Researcher: The target is a bacterial DUF6855 domain-containing protein: MAEGTKDDPWELRTAPGSSSYTMYRDPGADPPALVCQVGSTALRYHLSAVEDLHAWLKERGDWVPLGAADESKPAAEGSVEAWGRAEDNPVGGWYGLRKGYRGRFGMYLPPLLEELGLVELTHDKRNNQVRAR

The starting binder is a nanobody: QWQLVESGGGLVQAGGSLRLSCTASGFTFSKHPMGWYRQTAGNEREWVAFILKYGLTSYADSVKGRFTISRDNAKNTVYLQMNSLKPEDTAVYYCATGEYDGSEWYRYWGQGTPVTVSS

The two are predicted to dock like this:
């Protein structure tokens, strides 16, 4: 298993398996961040997302839709994406840190949690769901 | 009022060990990430180690395998166990935490505890 550093990033695929991307930790950043590299685009999320999303999924105790959406699109109620923007979540809003690229939390975080052994993630063509192990 | 108080610094021979402690008050310790930084004269503070509220840890490459960060939420304390110390580890060590207000990350620092590693 990769270390999840810039020199040894996690190599991941979206839930349907249709796209590849990498993630690595940038814990010295302000705030501490996950960097998500999709082609030439770098998205950034709060590093706390790893623990926070896993804890929330454990509290839910059942399958949760991913709900992936760009920053400019509404997020489906009850989805991972909606929680990743909710004012009452642990960071008080968006886990995404890069203006214009704050969305897609529901696309890129669950495969990382699966890689870390923390969740079960479906891999259907569409309408994938995630739950805590 | 947020306070962080470091202790445990001192003089140690190369190859030796020290354990730093940082006791926090004025905020809900268990809900905040904690970090250790260090600073040599004339340089900016360098990140050393980080621990999230549920225990996920990260380390700078220069200390990985030698330093261990841990936390005891019951005692509002974060620790840095420093093993296999090198003269290059000589610095003032600072405990830190932070808070995100939705747009800015605000850092809070302790007073620092000096560590000297002699060859």
């Amino acid at each position: 298993m990769a270390e999840g550093t810039k020199d040894d990033p996690w190599e991941l695929r979206t839930a349907p398996g249709s796209s590849s991307y990498t993630m690595y930790r940038d814990p010295g950043a302000d705030p501490p961040a996950l960097v998500c590299q999709v082609g030439s685009t770098a998205l950034r999320y709060h590093l706390s997302a790893v623990e926070d999303l896993h804890a929330w999924l454990k509290e839910r105790g059942d399958w949760v839709p991913l709900g992936a959406a760009d920053e400019s699109k509404p997020a489906a109620e009850g989805s991972v994406e909606a929680w990743g923007r909710a004012e009452d979540n642990p960071v008080g809003g968006w886990y995404g840190l890069r203006k214009g690229y704050r969305g897609r939390f529901g696309m890129y975080l669950p495969p990382l949690l699966e890689e870390l052994g923390l969740v079960e993630l479906t891999h259907d063509k569409r309408n994938n769901q995630v739950r805590a192990r | 009022q947020w306070q962080l108080v470091e202790s445990g610094g001192g003089l140690v021979q190369a190859g030796g060990s020290l354990r730093l402690s940082c006791t926090a008050s004025g905020f809900t310790f268990s809900k905040h990430p904690m970090g250790w930084y260090r600073q040599t004269a004339g340089n900016e503070r360098e990140w050393v180690a980080f621990i999230l509220k549920y225990g996920l840890t990260s380390y700078a490459d220069s200390v990985k395998g030698r330093f261990t960060i841990s936390r005891d939420n019951a005692k509002n304390t974060v620790y840095l166990q420093m093993n296999s110390l090198k003269p290059e580890d000589t610095a003032v060590y600072y405990c830190a935490t932070g808070e995100y207000d939705g747009s800015e990350w605000y850092r809070y620092w302790g007073q620092g505890t000096p560590v000297t590693v002699s060859s």

Where do they meet?

Modeller: Numbering each chain sequentially, the binder's CDR2 lies against the target's helical residues Leu47 to Ala55 and strand residue Arg25. CDR3 covers the target loop at Asp30, Pro31 and Pro32. These structures and all binding effects are computed predictions, not measurements.

Researcher: The first step mutates binder tyrosine 54 to lysine, in CDR2. What happens?

Modeller: The modelled interaction gets much weaker. Tyr54 rests against target Glu51 and Ala55, with a backbone hydrogen bond to Glu51; the mutant has no reliable placement. The ring's packing may matter more than an opposite charge near Glu51.

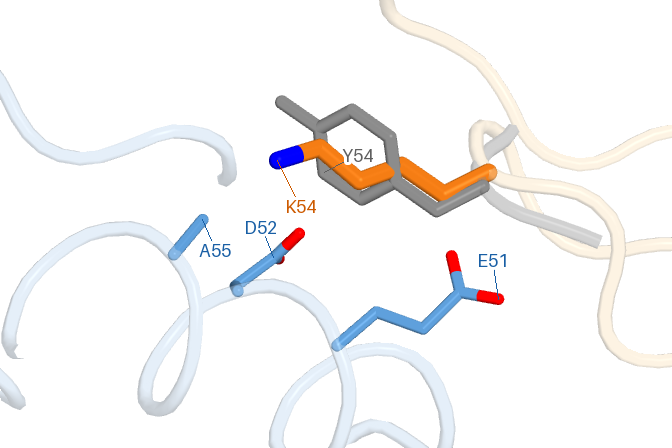
Tyrosine 54 to lysine, with the old side chain gray, the new orange, and target Glu51, Asp52 and Ala55 blue. Only one of the repeated predictions is pictured each time, with dashes for its possible hydrogen bonds; the discussion ignores those that don't recur across predictions.

Researcher: And tyrosine 100 to methionine, in CDR3?

Modeller: It is predicted to weaken binding. The ring lies against target Pro31 and His46, and methionine leaves the binding geometry uncertain.

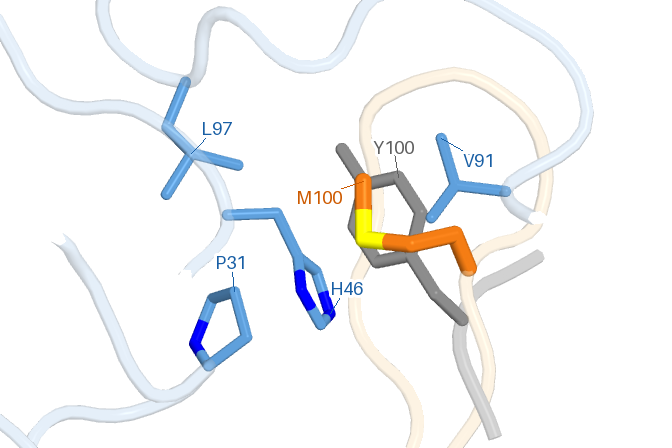
Tyrosine 100 to methionine, near target Pro31 and His46.

Researcher: Serine 103 to proline, in the same loop?

Modeller: The calculation strongly disfavors it. Ser103 has no lasting target contact, so contacts don't explain this. Proline may distort the loop.

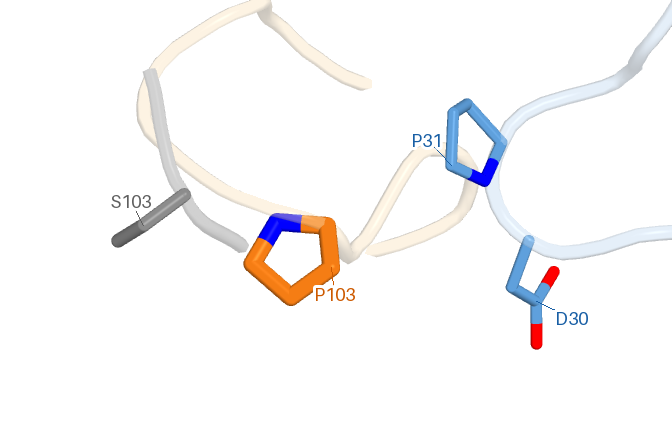
Serine 103 to proline, overlaid on the earlier pose near target Asp30 and Pro31.

Researcher: What about leucine 56 to aspartate, in CDR2?

Modeller: The modelled interface deteriorates sharply. Leu56 nestles against target Val50 and Glu51. Aspartate yields no dependable pose, plausibly because it removes hydrophobic surface and puts negative charge beside Glu51.

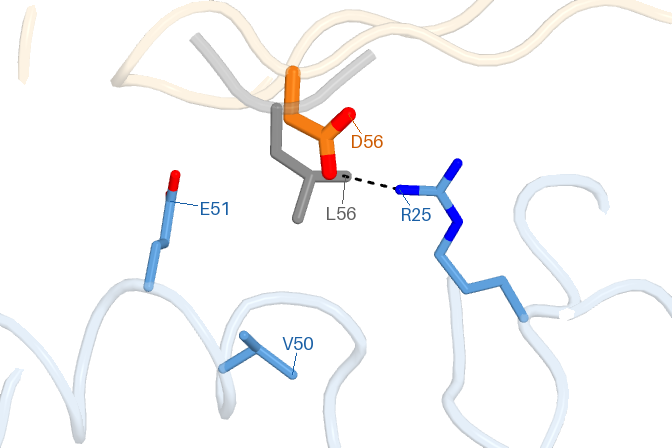
Leucine 56 to aspartate, with target Arg25, Val50 and Glu51.

Researcher: Suppose CDR2 takes tyrosine 54 to asparagine, leucine 56 to tryptophan and serine 58 to proline together?

Modeller: That design is predicted to bind far worse. It alters both residues' packing on the helix and removes Ser58, which hydrogen-bonds to target Arg25. No clear pose emerges, and no single mutation can be blamed.

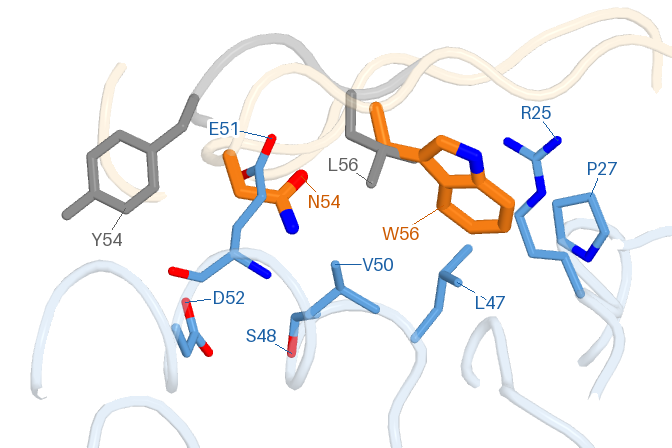
Leucine 56 to tryptophan and tyrosine 54 to asparagine, overlaid on the earlier pose near target Val50 and Glu51.

Researcher: Leucine 56 to methionine?

Modeller: The modelled interaction gets stronger, and this becomes the template for subsequent mutations. Met56 keeps the packing against target Val50 and Glu51 and the backbone bond to Glu51, while binder Leu52 gains contact with target Ser48. An unbranched hydrophobic chain may settle more easily here.

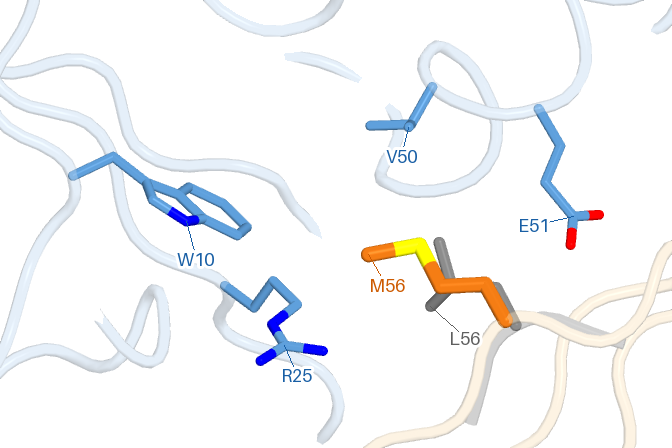
Leucine 56 to methionine, with target Trp10, Arg25, Val50 and Glu51.

Researcher: Serine 58 to threonine?

Modeller: Predicted binding is much worse. Ser58 bonds to target Arg25 and touches Pro27, whereas the mutant cannot be placed with confidence. There may be little room for an extra methyl group.

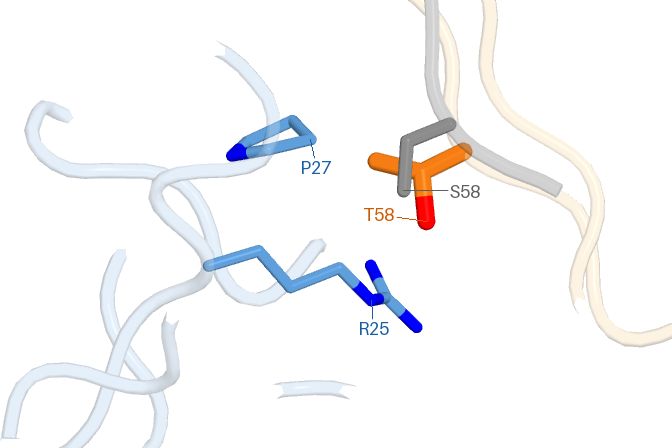
Serine 58 to threonine, beside target Arg25 and Pro27.

Researcher: How does tyrosine 100 to histidine fare?

Modeller: It is heavily disfavored by the calculation. In this template, Tyr100 touches target His46 and Leu97. Histidine keeps His46 and hydrogen-bonds to the target's Val91 backbone, but loses Leu97. The new bond apparently cannot make up for a smaller, more polar ring.

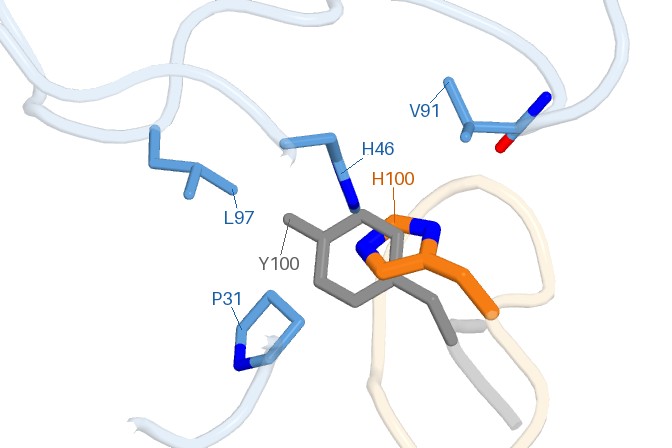
Tyrosine 100 to histidine, among target His46, Val91 and Leu97.

Researcher: Take threonine 57 to proline in CDR2, with tyrosine 100 to methionine and tryptophan 105 to phenylalanine in CDR3.

Modeller: The modelled interface improves, and all three enter the template. Pro57 keeps the backbone bond to target Arg25, while Met100 contacts target Val91 instead of His46 and Leu97. Phe105 still covers target Pro31 and Pro32, and trades packing on Asp30 for a backbone bond.

Binder Tyr106 now engages target Asp30 and Pro32, while binder Arg107 loses its bond to Ala29 and salt bridge to Asp30. Methionine was disfavored alone earlier, so context seems to matter, but the credit cannot be divided.

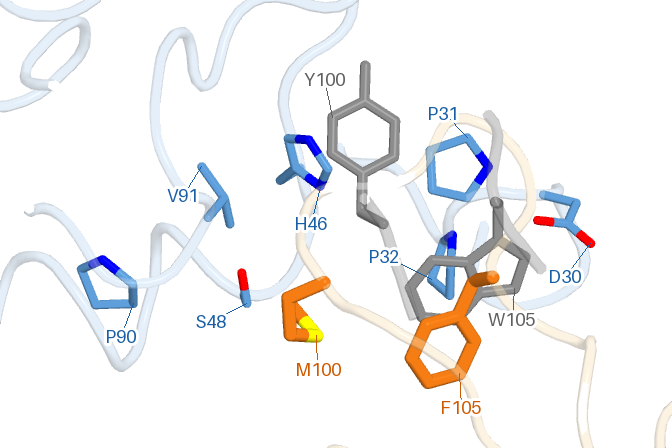
Tryptophan 105 to phenylalanine and tyrosine 100 to methionine, with target Asp30, Pro31, Pro32 and Val91.

Researcher: What of serine 58 to glutamine, glutamate 104 to glutamine and phenylalanine 105 to arginine?

Modeller: Together they are predicted to weaken binding greatly, leaving no trustworthy pose. Crowding near target Arg25, or losing the ring over Pro31 and Pro32, could outweigh removing Glu104's negative charge near target Asp30.

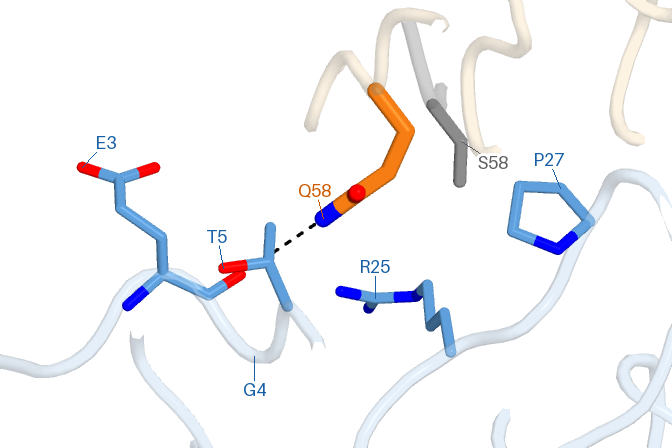
Serine 58 to glutamine, near target Glu3, Arg25 and Pro27.

Researcher: And serine 58 to threonine on the current template?

Modeller: The modelled interaction again gets much weaker. Threonine keeps the bond to target Arg25 and the Pro27 contact, and also presses against Arg25. No lost contact explains it, so crowding remains a guess.

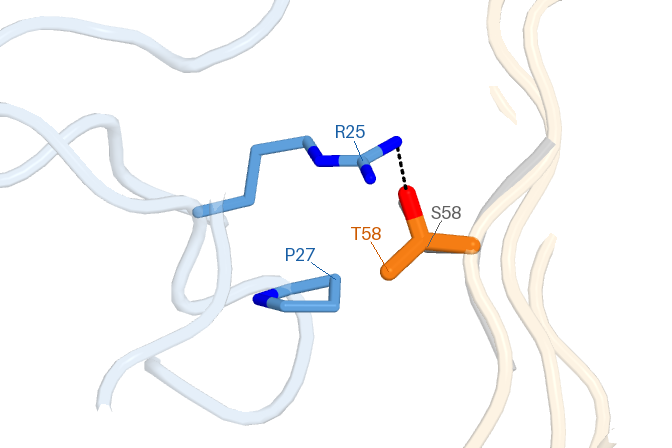
Serine 58 to threonine, with target Arg25 and Pro27.

Researcher: Tyrosine 54 to aspartate?

Modeller: The calculation disfavors it strongly and finds no convincing pose. Aspartate may repel target Glu51, but lysine also fared badly, suggesting that the shared problem is losing the ring against Glu51 and Ala55.

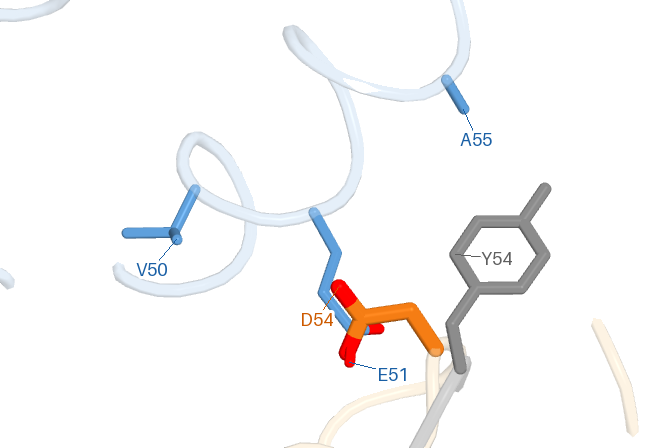
Tyrosine 54 to aspartate, overlaid on the earlier pose beside target Val50, Glu51 and Ala55.

Researcher: The next step combines leucine 52 to asparagine in CDR2 with aspartate 101 to leucine and glutamate 104 to lysine in CDR3.

Modeller: The modelled interface deteriorates severely, and the pose becomes uncertain. Leu52 sits against target Leu47, Ser48 and Glu51, whereas Asp101 only grazes target Val91. Losing the leucine's packing is a plausible cause, though it isn't isolated.

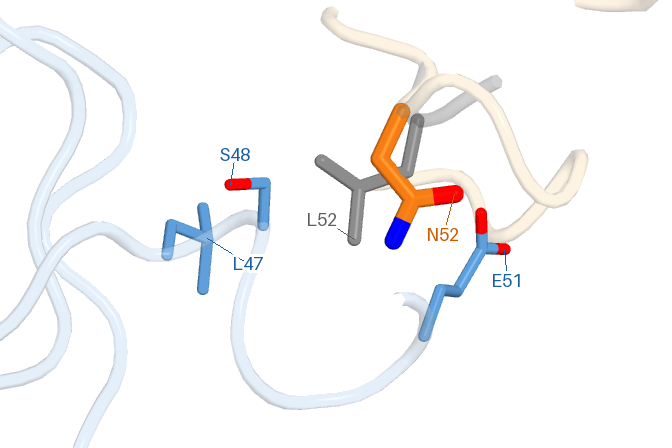
Leucine 52 to asparagine, overlaid on the earlier pose near target Leu47, Ser48 and Glu51.

Researcher: Glutamate 104 to histidine, alone?

Modeller: It is predicted to bind far worse, with no well-defined placement. Glu104 lies near the similarly charged target Asp30, so replacing it might seem helpful. The contacts don't account for this result.

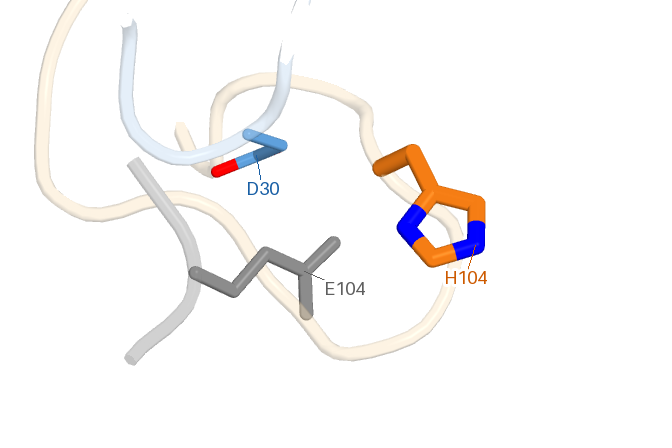
Glutamate 104 to histidine, overlaid on the earlier pose beside target Asp30.

Researcher: Tyrosine 106 to glutamate, also in CDR3?

Modeller: This is favored by the calculation and joins the template. Tyr106 touches target Asp30 and Pro32, with a backbone bond to Asp30; glutamate makes no persistent contact. Binder Met100 shifts from target Val91 to His46, Phe105 swaps its bond to target Asp30 for packing, and Arg107 regains its bond to the target's Ala29 backbone. The benefit may come from the loop resettling.

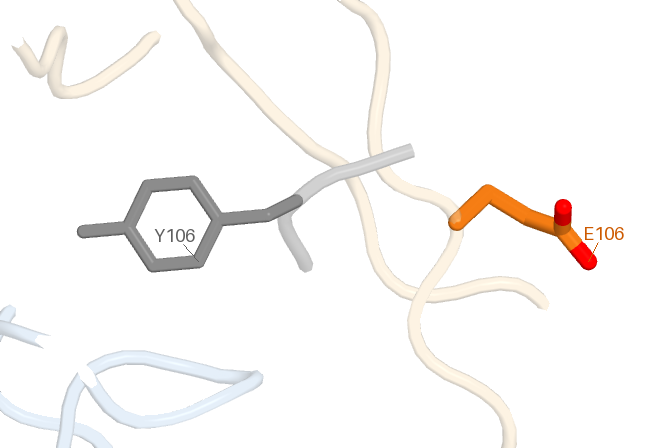
Tyrosine 106 to glutamate, with the old binder overlaid on the new pose and no target residue close enough to draw.

Researcher: Lysine 53 to isoleucine, in CDR2?

Modeller: The mutation is predicted to strengthen binding and is kept. The backbone bond to target Glu51 stays, while the salt bridge to Asp52 goes. That bridge appears dispensable, though the contacts leave the gain unexplained.

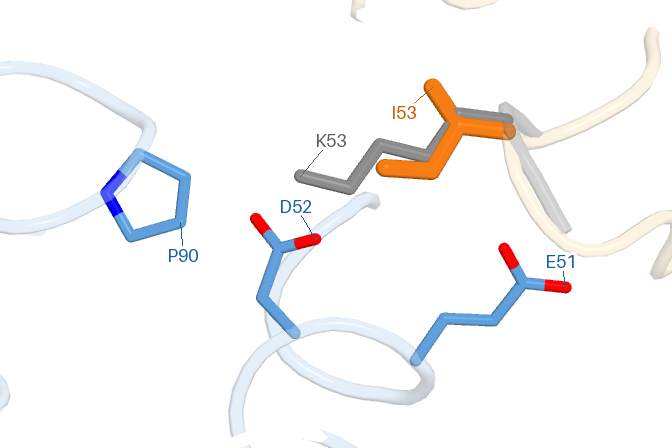
Lysine 53 to isoleucine, near target Glu51, Asp52 and Pro90.

Researcher: Which design comes out best overall?

Modeller: This one: QWQLVESGGGLVQAGGSLRLSCTASGFTFSKHPMGWYRQTAGNEREWVAFILIYGMPSYADSVKGRFTISRDNAKNTVYLQMNSLKPEDTAVYYCATGEMDGSEFERYWGQGTPVTVSS

It carries Ile53, Met56, Pro57, Met100, Phe105 and Glu106. It is predicted to bind far better than the starting nanobody, with a confidently modelled interface.

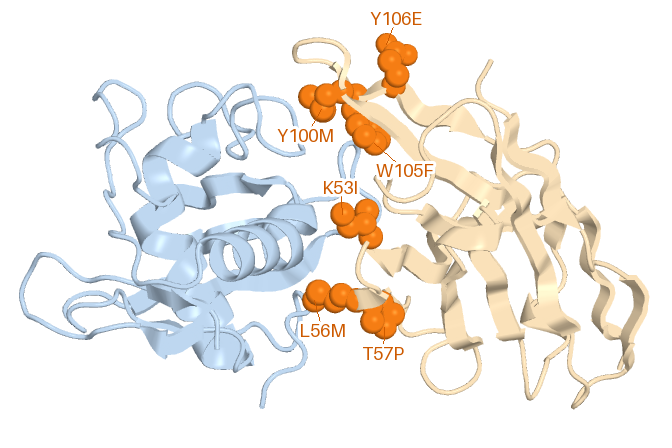
The final complex, with the target pale blue, the binder pale orange and side chains differing from the start as orange spheres.

Researcher: So what does this target want from a binder?

Modeller: The predictions favor backbone hydrogen bonds from binder positions 53 to 56 to target Glu51, surrounded by packing from hydrophobic Phe50 and Leu52, aromatic Tyr54 and flexible Met56. Target Arg25 takes bonds from the backbone at binder position 57 and from a small serine at 58.

In CDR3, they favor a ring at 105 over target Pro31 and Pro32, Arg107 pairing with target Asp30, and a largely nonpolar residue at 100, with methionine favored only alongside other mutations. In the framework, Trp47 meets target Pro27 and Gly28, and Lys64 pairs with target Glu3. Like Phe50 and Arg107, neither is tested by mutation.

The calculations argue against lysine or aspartate at binder position 54, aspartate at 56, enlarging Ser58, histidine at 100 or 104, and proline at 103. Preserving the packing is a better guide to predicted binding here than matching charges.